# An antibody Fv against a TfoX-like protein

The binder covers a patch of strands and loops on a TfoX-like protein from Pseudonocardiaceae, where aromatic and other nonpolar side chains lie among lysines and arginines. All structures and outcomes described here are computed, and none has been measured.

Target sequence: MTDTDVLDGLVTQLGSFGVRTSRLFGEPALKDVEGKTFACLHGGALACRLGQGTQAHTEAMAMGDTHLFDPSGKGRPMPDWVSLPEAHSARWAEFASAAMSVPH

Starting design: VH: EVQLVESGAEVKKPGSSVKVSCKASGDTSTNYTISWVRQAPGQGLEWMGGIIIFYDKANYAQKFQGRVTITADESTSTAYMELSSLRSEDTAVYYCARYEGKDKDPLDYYIGDPVWGQGTTVTVSS VL: QSALTQPASVSGSLGQSVTISCTGSSSDIGGNGDVSWYQQHPGKAPNLMIYDTKRASGVSNRFSGSKSGNTASLTISGLQAEDEADYYCSSDEDLFQMVFGGGTKLTVL

Predicted complex (target, then binder):
Amino acid sequence: MTDTDVLDGLVTQLGSFGVRTSRLFGEPALKDVEGKTFACLHGGALACRLGQGTQAHTEAMAMGDTHLFDPSGKGRPMPDWVSLPEAHSARWAEFASAAMSVPH
Amino acid sequence: EVQLVESGAEVKKPGSSVKVSCKASGDTSTNYTISWVRQAPGQGLEWMGGIIIFYDKANYAQKFQGRVTITADESTSTAYMELSSLRSEDTAVYYCARYEGKDKDPLDYYIGDPVWGQGTTVTVSS
Amino acid sequence: QSALTQPASVSGSLGQSVTISCTGSSSDIGGNGDVSWYQQHPGKAPNLMIYDTKRASGVSNRFSGSKSGNTASLTISGLQAEDEADYYCSSDEDLFQMVFGGGTKLTVL
């Protein structure tokens, strides 16, 4: 199953009109109807913009083996984004949906 | 206010390489991108590639893949574009352009309000 | 990589309006790409006028951008002599896949 197939599956599960797969920095990503990126695949994990302080962010950070998204690996984590490893892929649609609802 | 200063004009022989620098002054932010755009005499604008500084990740137009390398040195606020195997068709003005990222979400860059360098003329002649 | 098609030239009289079109391949402008418009006077770097249908900072309200289907448009109303320049559209999905149109020379009569 390709990264594109994974994101297409998520779009189907989200059921939201106008959400689409795209690329961000060459990585597979999801954009909302305003063209804003709210999730992307990186290193086999789904990074979701959950928003620091939200219930979804707190819950995601409490799960095992999650961390703030640090795409460069240079100690520059993004406070609003939580990286969810493949072990948690059963919950990817739930957190992608939550990320889509976070105001920009 | 950020300003971009590019390195000086270059005259090169076919088959050689050129490396153009683009130094930012007045700001030490790392939340931006640098694009490289060239324009041959009497011709249109051509995007060569770019780099997202926060990710230290470059991407290239397919036409230039394999001949161009874009890098950055965050400690000096300087980006570089190196073009190899030069030919006469590479004679152009080479611009760098800086796009600012959003403070809280560097993945969601937009292309409004770029700052441009002054351009670097590269002449390739035998 | 996508191509963006612009007319080679357009002209208009002082005080009138002109529209410059930019048509992408089947997936680019109608897809995820943001469309921008740049003005370039001879010997100078390009200057951003429109990004994703919004005016760039400091740009006169005589300039407006729109997008419909696979076509983006730049409209310049109240033409002035200083508007005589080359105009380029560009498309960029994630700042990593920019492409420019071939450019349109605007002549103000």

Binder residues are marked heavy or light, and unmarked residues belong to the target. Numbering runs sequentially along each chain. Each round modifies the working design, the best so far, and is compared with it.

## Contacts of CDR-H1, CDR-H2 and CDR-L3

Round 1 makes the replacement heavy F54Y in CDR-H2 and comes out level in the prediction. Either ring rests against R76 and M78, and the backbone keeps its hydrogen bond to R76. Tyrosine adds a hydrogen bond to the backbone of R76, without evident benefit. A level result leaves the working design as it is.

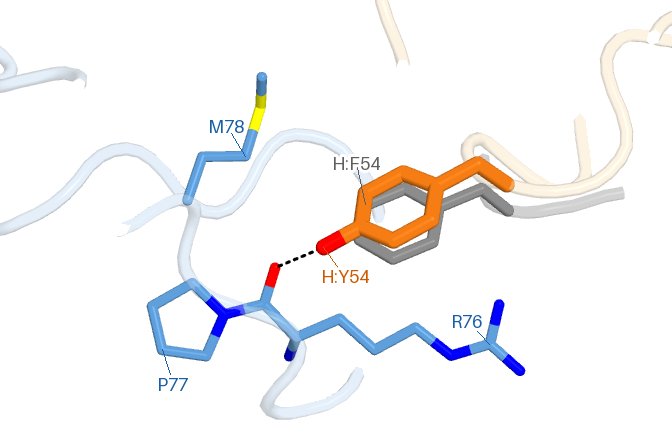
Heavy F54Y, with the old side chain in gray, the new one in orange, and target R76, P77 and M78 in blue. These views use one predicted model apiece and draw its polar contacts as dashes; the text follows the consensus of the predictions, so the two can differ.

Round 2 pairs heavy T30Q in CDR-H1 with light E93Q in CDR-L3, and the prediction hardly moves. The longer heavy Q30 lies against R76, which threonine only grazes, while light Q93 loses the glutamate's hydrogen bond to S22. The effects may cancel, or both may be small.

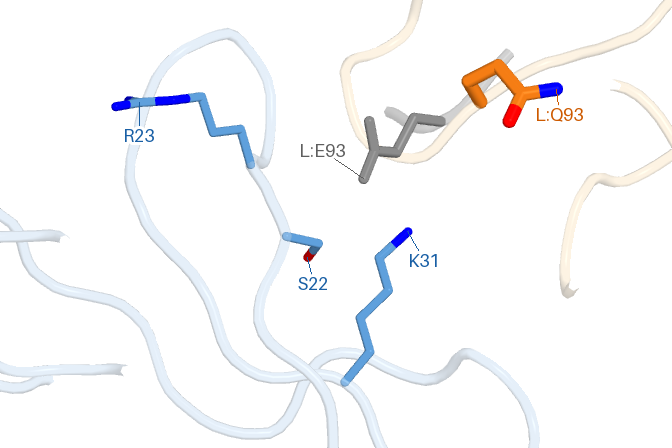
Light E93Q beside target S22, R23 and K31.

In round 3, light F96V in CDR-L3 ties with the working design. The smaller valine still meets F25. Heavy N59 gains contact with that ring, heavy Y55 trades it for E27, and heavy F54 loses its backbone hydrogen bond to R76. The packing around F25 seems able to rearrange.

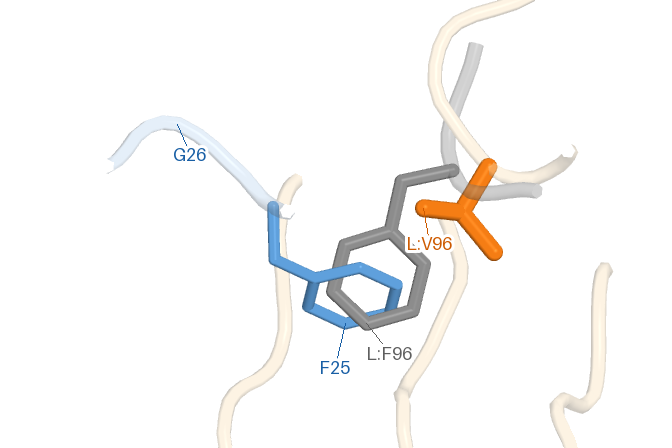
Light F96V with target F25 and G26.

Light D94L, in round 4, also comes out even. Aspartate only brushes R23, L24 and F25, and leucine brushes the last two, while light F96 picks up R23. The new nonpolar side chain probably buries too little surface to matter.

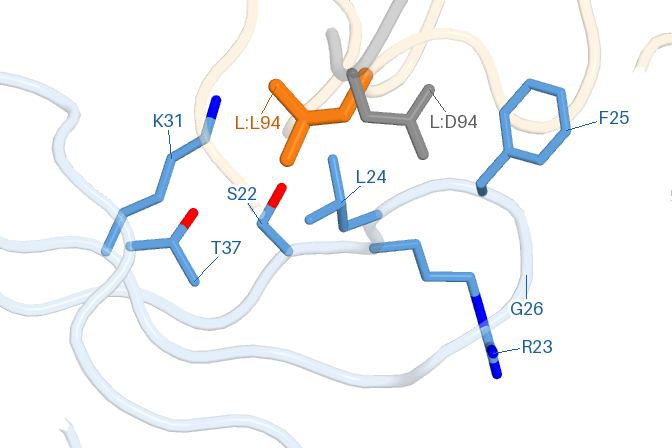
Light D94L near target R23, L24, F25 and K31.

Round 5 tries heavy F54W, with no clear change in the prediction. Tryptophan keeps the same contacts with R76 and M78, so its larger ring finds no new partner. In the framework, heavy E74 loses its salt bridge to K74.

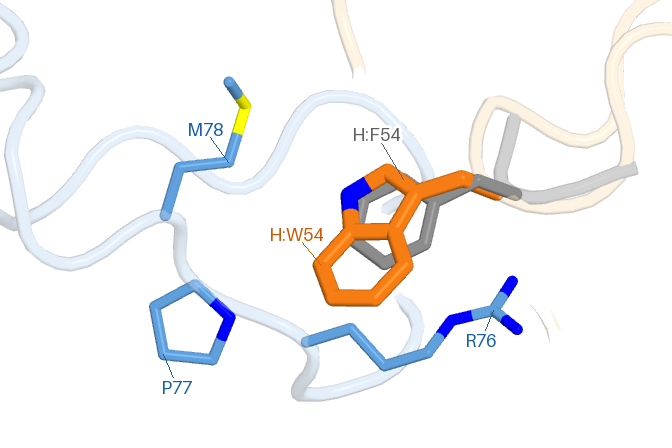
Heavy F54W beside target R76, P77 and M78.

With light E93R, round 6 finishes level. The hydrogen bond to S22 goes, arginine makes no lasting target contact, and heavy N59 meets F25. Since both glutamine and a reversed charge are tolerated, that hydrogen bond appears dispensable.

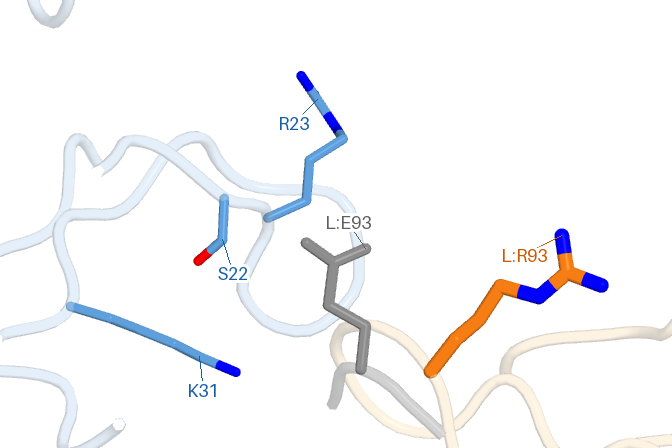
Light E93R with target S22, R23 and K31.

Round 7 puts heavy I52L into CDR-H2 and comes out neither ahead nor behind. Leucine sits against F25 as isoleucine does, a plausible result for two nonpolar isomers. Elsewhere, heavy Y55 leaves F25 and light F96 reaches R23.

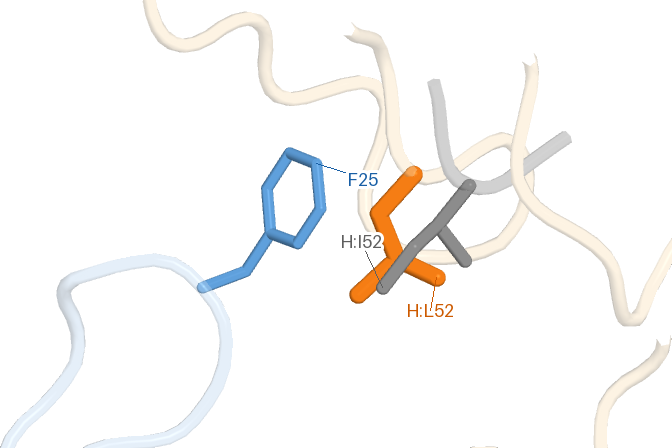
Heavy I52L next to target F25.

Round 8 combines heavy F54Y with light F96L, and the prediction is again a tie. Heavy Y54 adds contact with P71 and bonds to the backbone of R76, though its own backbone bond is lost. Light L96 has no stable hold on F25, so a gain at one site may offset a loss at the other.

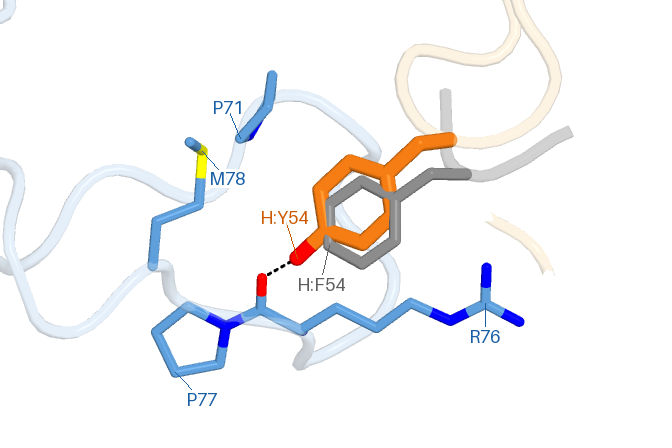
Heavy F54Y among target P71, R76, P77 and M78.

## Around R20, W81 and R76

In round 9, light G31K in CDR-L1 comes out level. Glycine has no consistent contact, and lysine just skims R20, whose like charge offers it little.

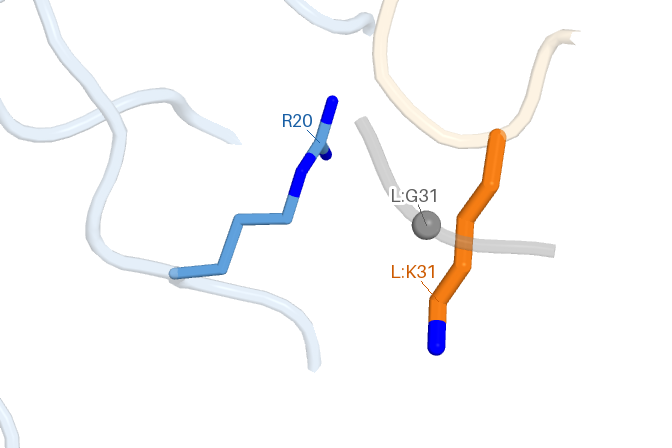
Light G31K near target R20.

Round 10 tests light G31N, which leaves the prediction about the same. Like glycine, asparagine does not engage the target, suggesting that this position is peripheral.

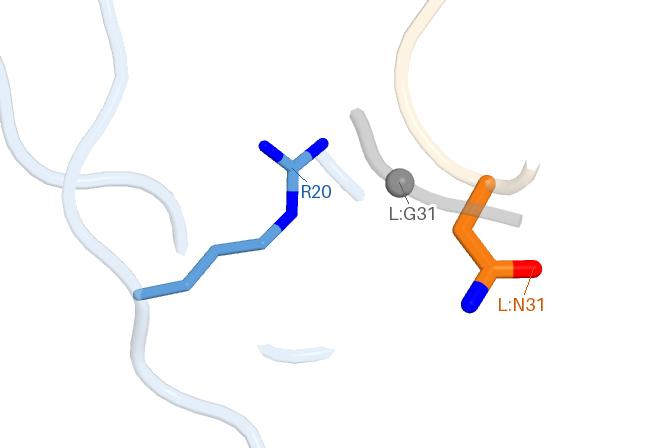
Light G31N with target R20.

Heavy L107W in CDR-H3 draws even in round 11. Leucine nestles against L24, M78 and W81. Tryptophan keeps L24 and W81 but exchanges M78 for C40 and F69, while heavy Y55 loses F25. This nonpolar patch seems to accept extra bulk without rewarding it. The working design is still the starting one.

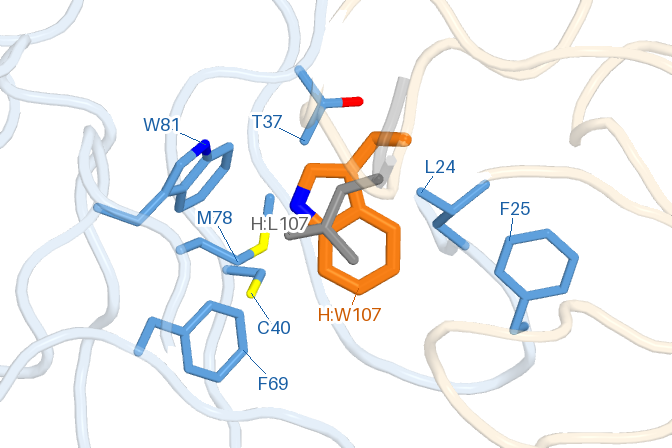
Heavy L107W among target L24, C40, F69, M78 and W81.

Round 12 joins heavy F54Y to light N32Y in CDR-L1, and the pair comes out ahead in the prediction. Heavy Y54 stays against R76 and M78, exchanging its own backbone hydrogen bond for one to the backbone of R76. Light Y32 gives up asparagine's hydrogen bonds to R20 and S22 but remains against R20, and an aromatic ring can pair well with arginine's flat, charged end. Because heavy F54Y alone is level, the gain presumably needs light N32Y, either by itself or in combination. Both replacements enter the working design.

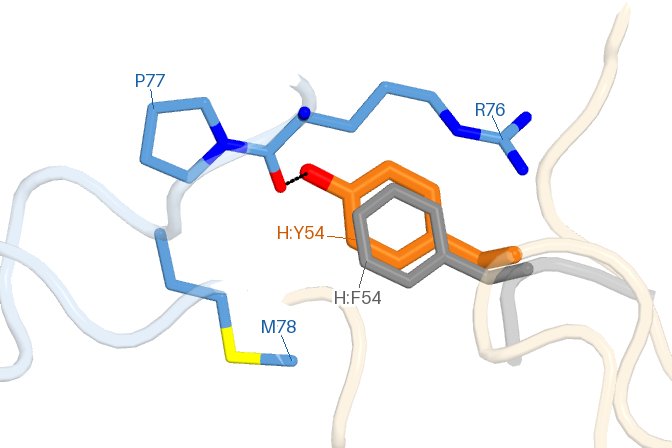
Heavy F54Y alongside target R76, P77 and M78.

## CDR-H3 and the surroundings of F25

Round 13 introduces heavy I111R in CDR-H3 and comes out ahead. Neither side chain holds a contact with the target, but heavy Y109 now meets F25 and light Y32 meets S22. The benefit may be indirect, perhaps through the way the loop sits. The replacement is kept.

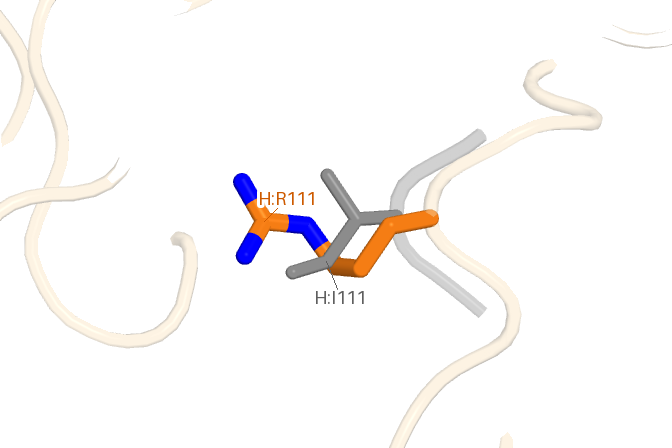
Heavy I111R, with no target residue close enough to draw.

In round 14, heavy I52V and light F96P together come out behind. Valine still touches F25, but proline scarcely reaches it, whereas light F96 in the working design covers both F25 and G26. Light D94 loses a salt bridge to K31, and light Y32 leaves S22. New contacts from light E93 to R20, and from light D94 to R23 and the backbone of F25, apparently do not compensate. Thinner packing or proline's constraint on the loop could be responsible, but neither replacement is tested alone. Both are dropped.

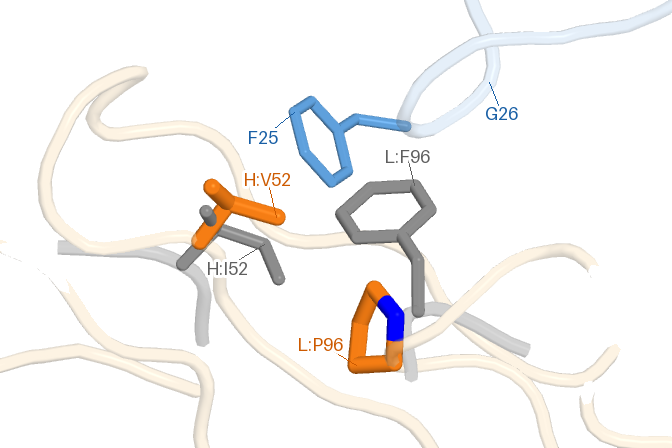
Light F96P and heavy I52V with target F25 and G26.

Heavy D105N in CDR-H3 puts round 15 behind in the prediction. Aspartate at this stage only grazes W81, while asparagine forms a hydrogen bond to the backbone of T37, so the contacts do not explain the loss. Negative charge may be useful near this basic surface. The aspartate stays.

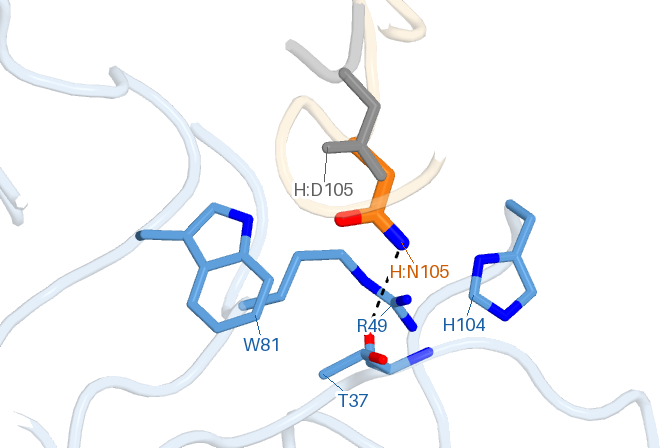
Heavy D105N near target T37, R49, W81 and H104.

Round 16 makes the CDR-H3 replacement heavy G101S, which comes out far ahead. Neither glycine nor serine has a steady partner on the target. However, heavy D105 gains a salt bridge to K36, and heavy K102 no longer sits close to that like charge. Heavy Y54 adds contact with P71 and a backbone hydrogen bond to R76, while light Y32 leaves S22. Serine permits fewer backbone shapes than glycine, so it may settle the loop in a form that pairs charges better. It joins the working design.

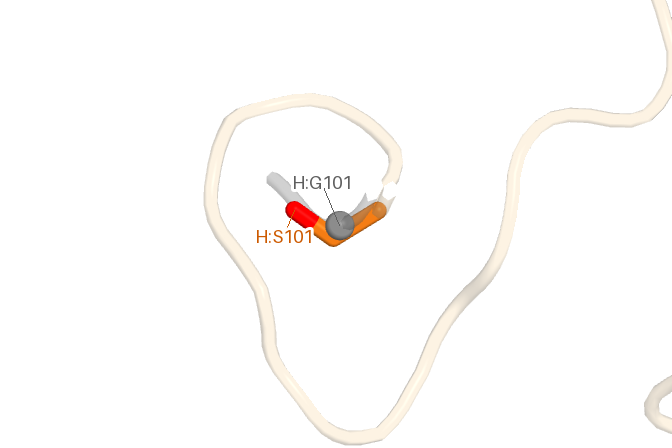
Heavy G101S, with no target residue near enough to be shown.

With light F96S, round 17 comes out far behind. Serine touches F25 but loses G26. Heavy Y55 also leaves F25, and hydrogen bonds vanish between heavy K57 and the F25 backbone and between the heavy I53 backbone and R76. Heavy T33 and heavy N59 gain contact with F25, and heavy D108 with K36, without rescuing the result. Since valine and leucine are tolerated in earlier designs, the cost may lie in losing nonpolar surface, although this working design may also depend more on the ring. Light F96 is retained.

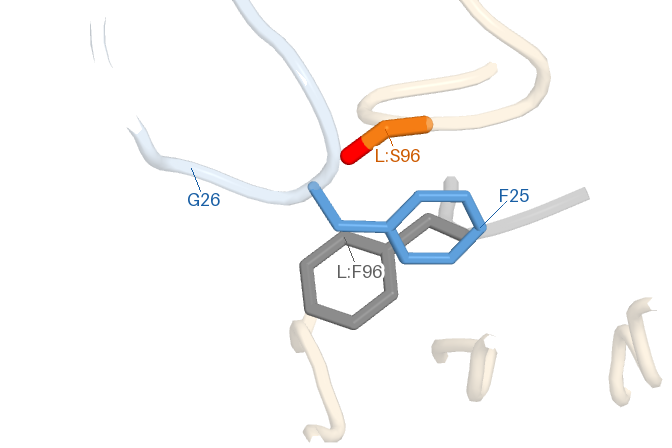
Light F96S beside target F25 and G26.

## The whole interface

The best design carries heavy F54Y, heavy G101S, heavy I111R and light N32Y. It comes out far ahead of the start, and its interface is predicted with confidence.

Final design: VH: EVQLVESGAEVKKPGSSVKVSCKASGDTSTNYTISWVRQAPGQGLEWMGGIIIYYDKANYAQKFQGRVTITADESTSTAYMELSSLRSEDTAVYYCARYESKDKDPLDYYRGDPVWGQGTTVTVSS VL: QSALTQPASVSGSLGQSVTISCTGSSSDIGGYGDVSWYQQHPGKAPNLMIYDTKRASGVSNRFSGSKSGNTASLTISGLQAEDEADYYCSSDEDLFQMVFGGGTKLTVL

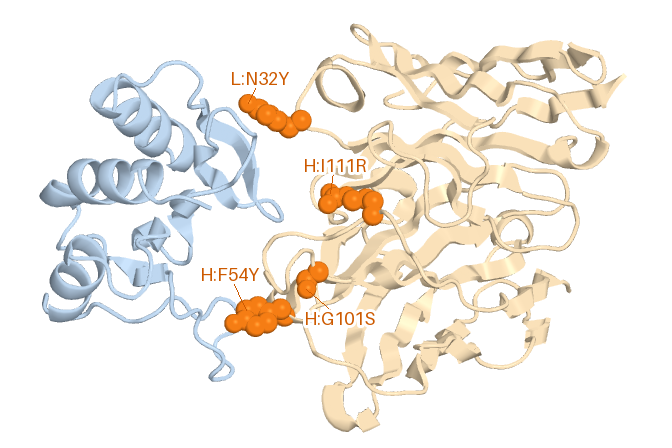
The final complex, with the target in pale blue, the binder in pale orange and the side chains that differ from the start as orange spheres.

The predictions favor a binder that surrounds F25 with nonpolar and aromatic side chains, here heavy I52, heavy Y55, heavy Y109 and light F96. Heavy P106 and heavy L107 cover the patch of L24, M78 and W81, where leucine suffices. Tyrosines at heavy 54 and light 32, favored as a pair, offer both a ring and hydrogen bonding to R76 and R20 respectively.

The modelled interface also matches charges. Acidic heavy D105 and heavy D108 meet K36, heavy D56 meets K74, heavy E74 meets K74 and R76, and light D94 meets K31, while basic heavy K57 pairs with E27. Away from direct contact, the predictions favor serine at heavy 101 and arginine at heavy 111, possibly because they shape CDR-H3.

The choices to avoid, as predicted, are serine at light 96, proline there together with valine at heavy 52, and neutral asparagine in place of heavy D105.